The target is a WYL domain-containing protein from Kiritimatiellota, and the sequence used here may be a single domain of it. Its binding site combines strand residues with neighbouring loops, and the binder is a helical miniprotein of 92 residues.

Target sequence: MIEQMLRQAVLGKNLIEFDYQGGTKVVEPHMVAHNMQGHILLSAWFVRGDRKFNEEGWQEYMLAGISKLKILPETFPKARFGYNPMDDRKYANIQFCL

Starting binder: GKEKMKELLAKLSKNQLYEAFTKAYDRLEEEGLNFISFEKANALAIIVVENRKTLNYESVKKIIKEKGLIKDEEDIEIFLKILFEELVKEAQ

Here is the predicted structure of the unmutated complex.
């Protein structure tokens, strides 16, 4: 269910809102992939919300920690600079991406 | 200046650097300047961010030339001027 919603948002280039580690995040979802440890991560650009002190720009969120996911009507036009789905030092398996 | 670019590249966070590239690229589009594609600008941004502690104006210019990211010397200077301006704004 959450993976289907994330796929829709990535393909539609929609912003998403979700709760993560006690804070609400609004991000531009770029990719869902397995890291080298086998965890499923959302690679996204943080736009606004409950910001941790080092939370700006590119962030990776473990899918298991995402709750209350909403797809927003707001969209983003293209990938953010730094988008590198071909980085096989970070990503073992891409589920879906832009 | 050129010495300031080295300081800014080393000082700013990775994501501040990506934001500066975003704004620089957006300014090129707004001015109708199409001498670098998004894909090539992004490739440059990744290289600069990964090596930010050791790069300066001349070494970034050298990378642009060696990888053929921008063909004309004058266009390289235009891009680097715009990028520098956006780096300064990010530091404020």
């Amino acid at each position: 269910m959450i993976e289907q919603m994330l796929r829709q948002a990535v393909l539609g280039k929609n912003l998403i809102e979700f709760d993560y580690q006690g804070g609400t995040k609004v991000v531009e979802p770029h990719m869902v992939a397995h890291n080298m440890q086998g965890h499923i991560l959302l690679s996204a650009w943080f736009v606004r919300g409950d910001r941790k002190f080092n939370e700006e720009g590119w962030q990776e969120y473990m899918l298991a920690g995402i709750s209350k996911l909403k797809i927003l009507p707001e969209t983003f036009p293209k990938a953010r600079f730094g988008y590198n789905p071909m980085d096989d030092r970070k990503y073992a398996n891409i589920q879906f991406c832009l | 200046g050129k010495e300031k670019m080295k300081e800014l590249l080393a000082k700013l966070s990775k994501n501040q650097l990506y934001e500066a590239f975003t704004k620089a690229y957006d300014r090129l589009e707004e001015e109708g300047l199409n001498f670098i594609s998004f894909e090539k600008a992004n490739a440059l941004a990744i290289i600069v961010v990964e090596n930010r502690k050791t790069l300066n104006y001349e070494s970034v210019k050298k990378i642009i030339k060696e990888k053929g990211l921008i063909k004309d010397e004058e266009d390289i200077e235009i891009f680097l001027k715009i990028l520098f301006e956006e780096l300064v704004k990010e530091a404020q």

The target's strands contribute Trp45 and Trp58, and its loops contribute Glu56, Gly57 and the stretch from Lys78 to Asn84. The binder faces them with its second and third helices. All structures and outcomes here come from computer prediction, and none from an assay. Each mutant is built from, and compared with, the working design, meaning the best binder so far. Mutations are always in the binder.

Problem: What happens with tryptophan in place of Ala41, in helix 3?

Solution: Predicted affinity falls sharply. Ala41 rests against the target's Phe81, and the mutant has no reliable binding pose. The large indole ring probably cannot fit where a methyl group sits.

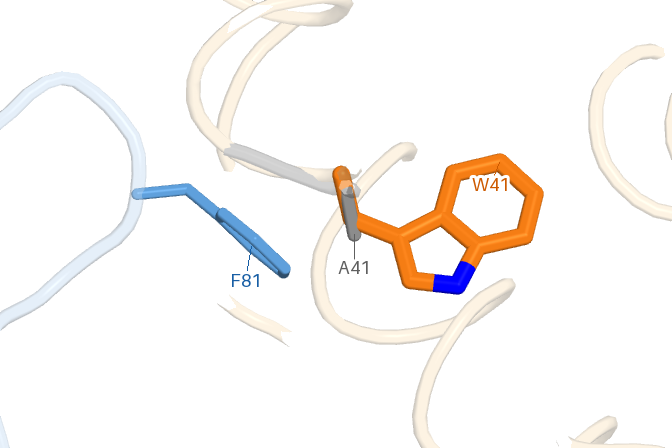
Tryptophan in place of Ala41 beside target Phe81, with the old side chain gray, the new one orange and target residues blue. Throughout, dashed lines are the polar contacts of just the one model drawn; the text counts only contacts that most of the models share.

Problem: How does glutamate in place of Asn42, also in helix 3, fare?

Solution: It brings a large predicted loss. Asn42 lies against target Phe81 and hydrogen-bonds to the backbone of Gly82 and Tyr83, while the mutant cannot be placed with confidence. Glutamate is longer, charged and lacks a side-chain hydrogen-bond donor, so it is likely a poor substitute for the amide.

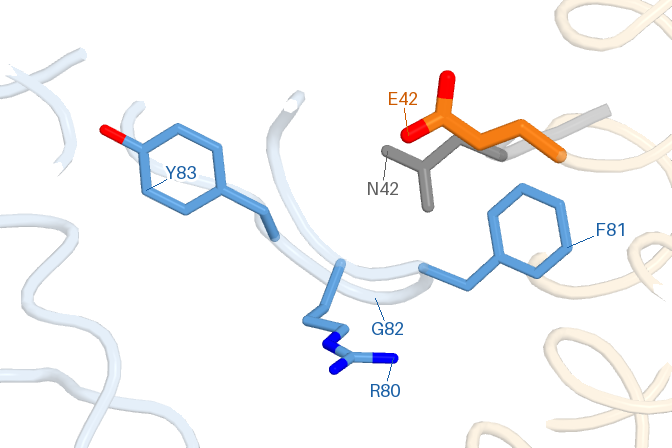
Glutamate in place of Asn42, with target Arg80, Phe81, Gly82 and Tyr83.

Problem: What follows from tyrosine in place of Glu19, leucine in place of Phe38, lysine in place of Ala45 and arginine in place of Glu50?

Solution: The mutant underperforms badly in silico, and its pose is uncertain. Glu19 and Glu50 originally form salt bridges with the target's Arg80 and Arg89, which neither replacement can do. Phe38 covers target Lys78, Ala79 and Phe81, and Ala45 just grazes Phe81. Lost charge pairs, a missing ring or a crowding lysine could each contribute.

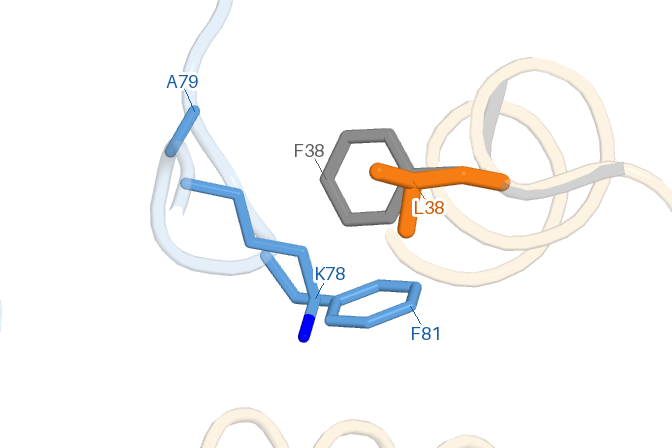
Leucine in place of Phe38, overlaid on the earlier pose, with target Lys78, Ala79 and Phe81.

Problem: What about leucine in place of Phe21, in helix 2, with serine in place of Ala41?

Solution: Predicted affinity is about the same. Both new side chains still touch target Phe81, and the binder's Ala45 now packs there too. Leucine stays hydrophobic and serine stays small, which may explain the tolerance. The working design is unchanged.

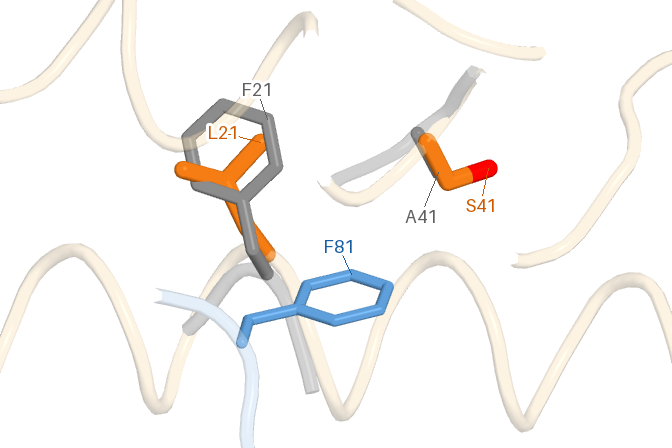
Leucine in place of Phe21 and serine in place of Ala41, around target Phe81.

Problem: What does glycine in place of Ile46, in helix 3, do?

Solution: The predicted loss is large. Ile46 packs against the target's Gly82 and Asn84, and without it no dependable complex emerges. Glycine removes that packing surface and may also loosen the helix.

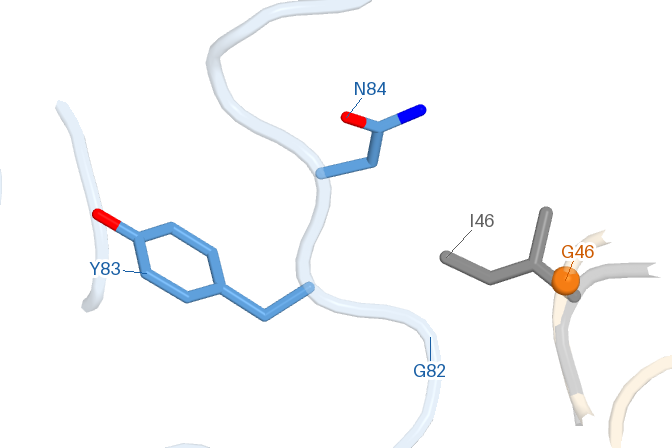
Glycine in place of Ile46, with target Gly82, Tyr83 and Asn84.

Problem: What is the effect of glutamate in place of Tyr25 and leucine in place of Phe79?

Solution: Predicted affinity rises, and this mutant becomes the working design. Tyr25, in helix 2, packs against target Phe81. Glu25 keeps that contact and adds a salt bridge to target Lys78. Binder position 79, in helix 5, has no lasting target contact in either form. The new charge pair is a plausible cause, though the mutations are not tested separately.

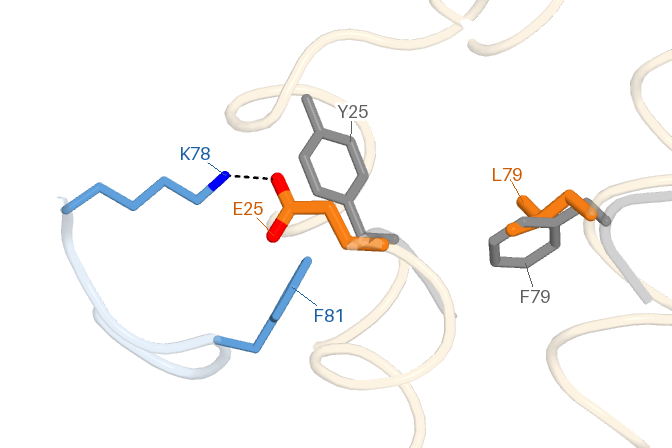
Glutamate in place of Tyr25 and leucine in place of Phe79, with target Lys78 and Phe81.

Problem: How does the binder respond to isoleucine in place of Phe21 and tyrosine in place of Glu25?

Solution: The result is a predicted loss. Both positions still touch target Phe81, but position 25 gives up its salt bridge to Lys78. The binder's Glu50 also loses an unfavourable approach to target Asp87, yet the mutant still does worse. This fits a useful role for Glu25, although the branched isoleucine may share the blame.

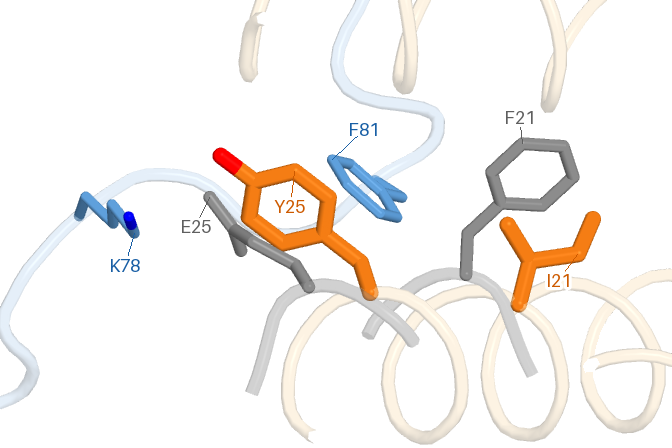
Tyrosine in place of Glu25 and isoleucine in place of Phe21, with target Lys78 and Phe81.

Problem: What comes of aspartate in place of both Glu19 and Phe21, alanine in place of Phe38 and glutamine in place of Asn42?

Solution: Predicted affinity drops steeply, and the binder finds no convincing position. Glu19 only brushes target Trp45 and Arg80 at this stage, but the other mutated residues all flank target Phe81. Stripping away aromatic rings and adding a charge probably spoils that enclosure, while the longer glutamine may miss the backbone bonds of Asn42.

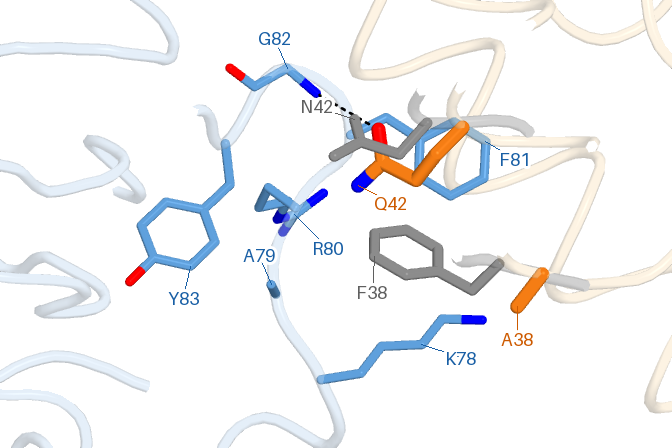
Glutamine in place of Asn42 and alanine in place of Phe38, with target Lys78 through Tyr83.

Problem: What happens with tyrosine in place of Glu25 and asparagine in place of Ile46?

Solution: The mutant does far worse in silico, with no trustworthy pose. Tyrosine cannot form the salt bridge to target Lys78, and polar asparagine may pack poorly against target Gly82 and Asn84. Earlier designs dock with Tyr25, so suspicion falls mainly on position 46.

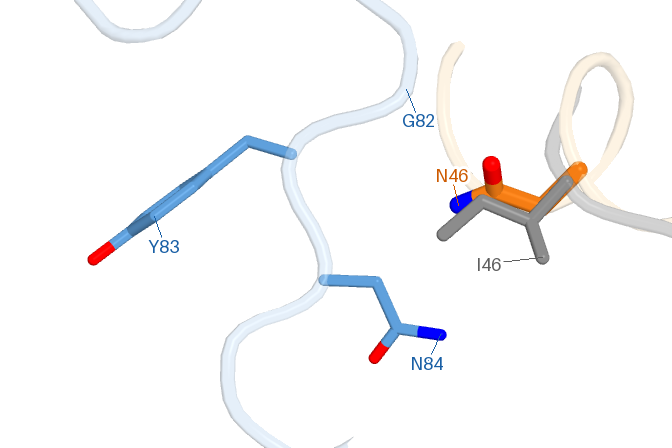
Asparagine in place of Ile46, with target Gly82, Tyr83 and Asn84.

Problem: How do leucine in place of Tyr18 and alanine in place of Ile46 fare together?

Solution: They give a heavy predicted loss and leave the docking unresolved. Tyr18, in helix 2, spans the target's Trp45, Trp58, Phe81 and Gly82, and Ile46 meets Gly82 and Asn84. Both replacements are hydrophobic but smaller, so they may leave gaps.

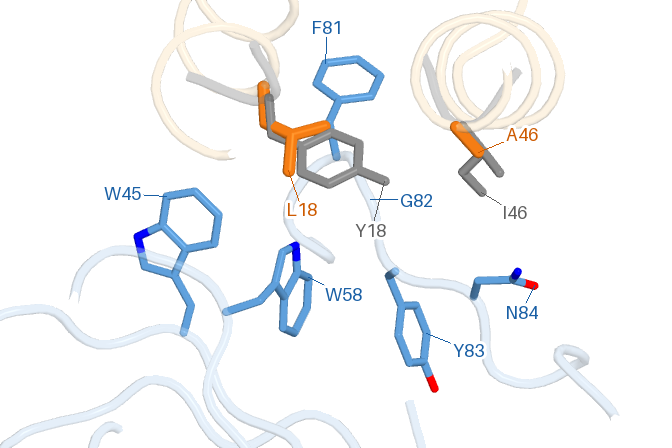
Leucine in place of Tyr18 and alanine in place of Ile46, with target Trp45, Trp58 and Phe81 through Asn84.

Problem: What about lysine in place of Tyr18 with isoleucine in place of Phe21?

Solution: Predicted affinity falls a long way, and no clear binding mode remains. Both original rings touch target Phe81. Ile21 permits docking in an earlier mutant, so the likelier problem is a flexible, charged lysine where a flat ring meets the target's aromatic residues.

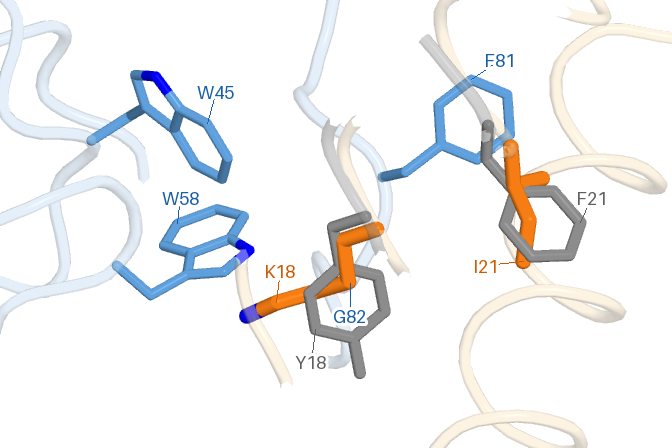
Lysine in place of Tyr18 and isoleucine in place of Phe21, overlaid on the earlier pose, with target Trp45, Trp58, Phe81 and Gly82.

Problem: What does proline in place of Glu3, in helix 1, do?

Solution: Predicted affinity holds steady, and the mutation is not kept. Neither residue makes a persistent target contact. Proline often disrupts helices, but is usually easier to accommodate near their start.

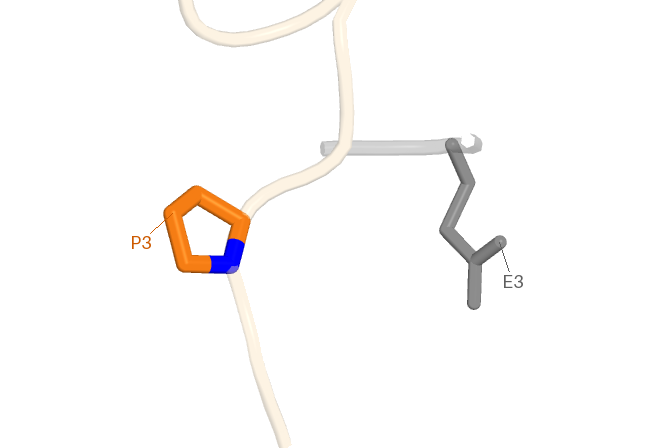
Proline in place of Glu3, with the old binder overlaid on the new pose and no target residue close enough to draw.

Problem: What is the effect of isoleucine in place of Tyr18?

Solution: There is a large predicted loss. Ile18 still reaches target Trp45 and Phe81, but no longer Trp58 or Gly82. The binder's Asn15 also loses its packing against target Gly57 and its hydrogen bond to the Trp58 backbone. A new contact between binder Thr22 and target Phe81 does not compensate. Tyrosine's reach and flat shape appear to matter beyond simple hydrophobicity.

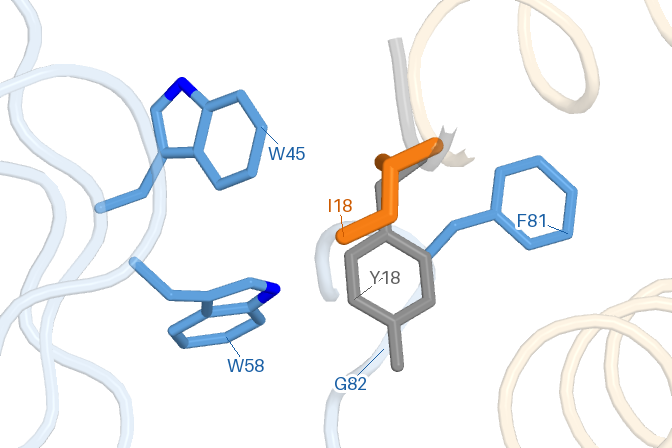
Isoleucine in place of Tyr18, with target Trp45, Trp58, Phe81 and Gly82.

Problem: What follows from isoleucine in place of Lys2, valine in place of Ala20, lysine in place of Glu74 and tyrosine in place of Phe84?

Solution: The mutant outperforms the working design in silico and replaces it. None of these positions, in helices 1, 2 and 5, steadily touches the target before or after. Elsewhere, binder Glu50 loses both its salt bridge to target Arg89 and its proximity to the like-charged Asp87. The contacts offer no clear explanation, and no single mutation can take the credit.

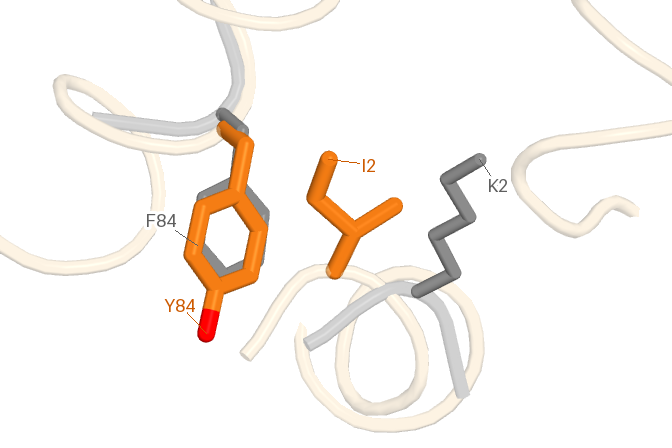
Isoleucine in place of Lys2 and tyrosine in place of Phe84, with no target residue close enough to draw.

Problem: What comes of leucine in place of Glu19, tyrosine in place of Phe38, glutamate in place of Ala41 and aspartate in place of Asn42?

Solution: Predicted affinity plunges, and the complex cannot be modelled reliably. Glu19 now packs against target Trp45 and pairs with Arg80, a salt bridge that leucine cannot make. The other positions surround target Phe81, where added negative charges and a hydroxyl may be costly to bury. Aspartate also lacks the donor group of Asn42.

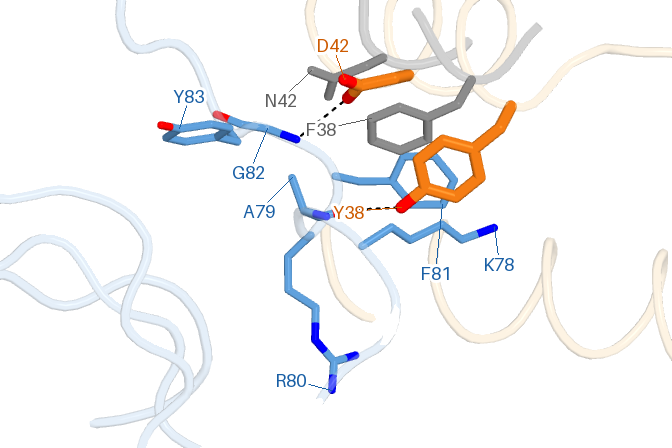
Tyrosine in place of Phe38 and aspartate in place of Asn42, with target Lys78 through Tyr83.

Problem: How does a mutant fare with threonine in place of Asn15, tyrosine in place of Phe21, serine in place of Asn42 and methionine in place of Ile46?

Solution: It underperforms by a wide margin in silico, without a settled pose. Asn15 hydrogen-bonds to the target backbone at Glu56 and Trp58, as Asn42 does at Gly82 and Tyr83. The shorter hydroxyl side chains may not reproduce those bonds. Packing at positions 21 and 46 could also suffer, so the cause stays open.

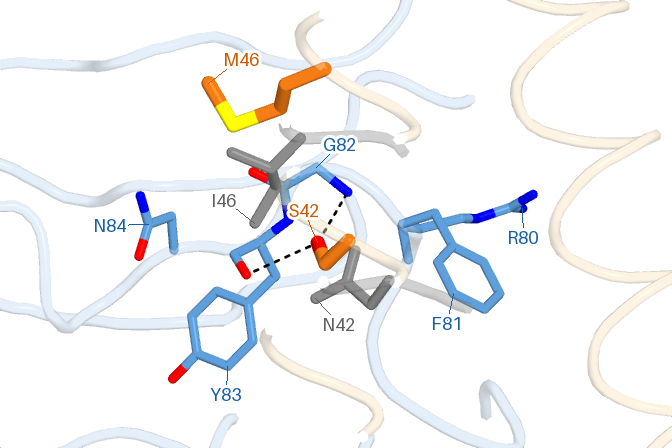
Serine in place of Asn42 and methionine in place of Ile46, with target Arg80 through Asn84.

Problem: What happens with histidine in place of Asn15, leucine in place of Tyr18, valine in place of Thr22 and methionine in place of Asn42?

Solution: The predicted loss is severe, and the binder's placement is doubtful. Thr22 only skims target Phe81. The other mutations remove both backbone-binding amides and the ring that meets target Trp45 and Trp58, which seems the likelier source of damage.

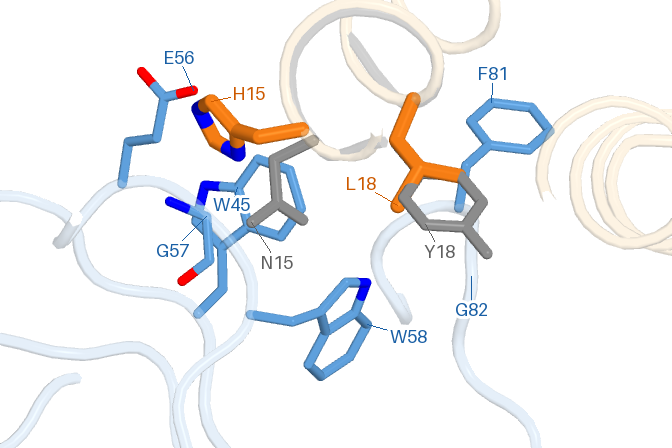
Leucine in place of Tyr18 and histidine in place of Asn15, overlaid on the earlier pose, with target Trp45, Glu56, Gly57, Trp58, Phe81 and Gly82.

Problem: What does alanine in place of Val49, in helix 3, do?

Solution: It yields a predicted gain and joins the working design. Neither side chain has a stable target contact, so the contacts do not account for this. Alanine favours helices more than valine does, and might steady the segment carrying Asn42 and Ile46.

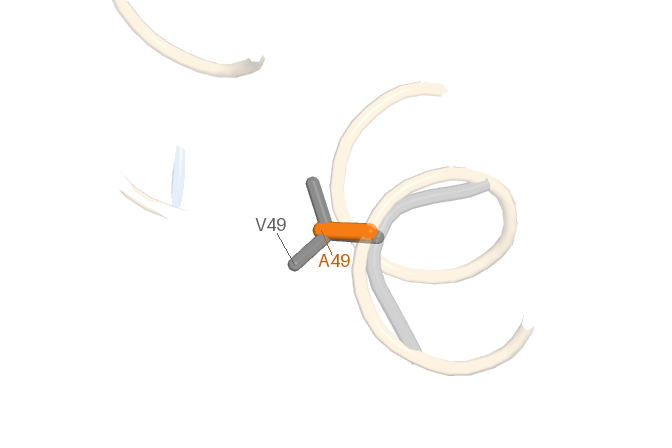
Alanine in place of Val49, with no target residue close enough to draw.

Problem: What about alanine in place of Val20 with tyrosine in place of Phe38?

Solution: Predicted affinity falls markedly. Tyr38 keeps the packing against target Lys78, Ala79 and Phe81 and adds hydrogen bonds to the backbone of Ala79 and Arg80. Binder Thr22 also gains contact with target Phe81, while position 20 has no steady target contact either way. These added contacts do not explain a loss. Burying the hydroxyl may be costly, or Val20 may support the binder's fold.

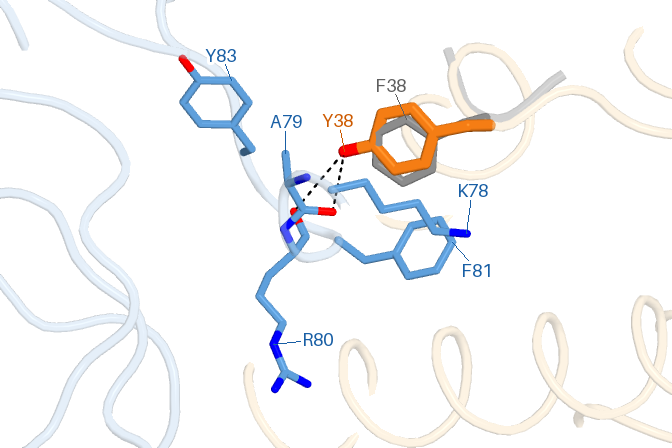
Tyrosine in place of Phe38, with target Lys78, Ala79, Arg80, Phe81 and Tyr83.

The best design overall is the working design that gains Ala49. It also carries Glu25 and Leu79, along with Ile2, Val20, Lys74 and Tyr84. It far outperforms the starting binder in silico, and its interface is predicted with confidence.

Final binder: GIEKMKELLAKLSKNQLYEVFTKAEDRLEEEGLNFISFEKANALAIIVAENRKTLNYESVKKIIKEKGLIKDEKDIEILLKILYEELVKEAQ

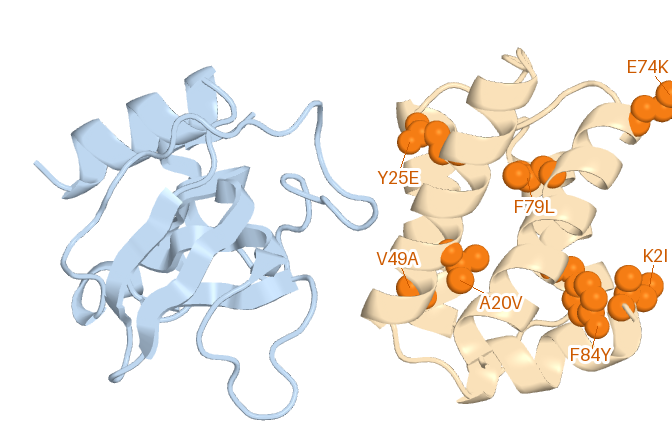
The final complex, with the target pale blue, the binder pale orange and side chains that differ from the start as orange spheres.

The predictions favor a binder that closely surrounds the target's Phe81. In the binder, that means phenylalanine at 38, a hydrophobic residue at 21 and small residues at 41 and 45. Leu21 and Ser41 are tolerated together. Tyr18 extends the aromatic contact to the target's Trp45 and Trp58, and Ile46 covers the target's Gly82 and Asn84.

Around this core, the favored designs keep asparagines at 15 and 42 to bond with the target's backbone, and glutamates at 19 and 25 to pair with the target's Arg80 and Lys78. Support is most direct for positions 18, 41, 42 and 46, each of which is mutated alone. The predictions argue against bulk at 41, glutamate at 42, loss of the ring at 18, and a tiny or polar residue at 46. Extra hydrogen bonds do not guarantee a predicted gain, and positions away from the interface, such as 49, are worth exploring.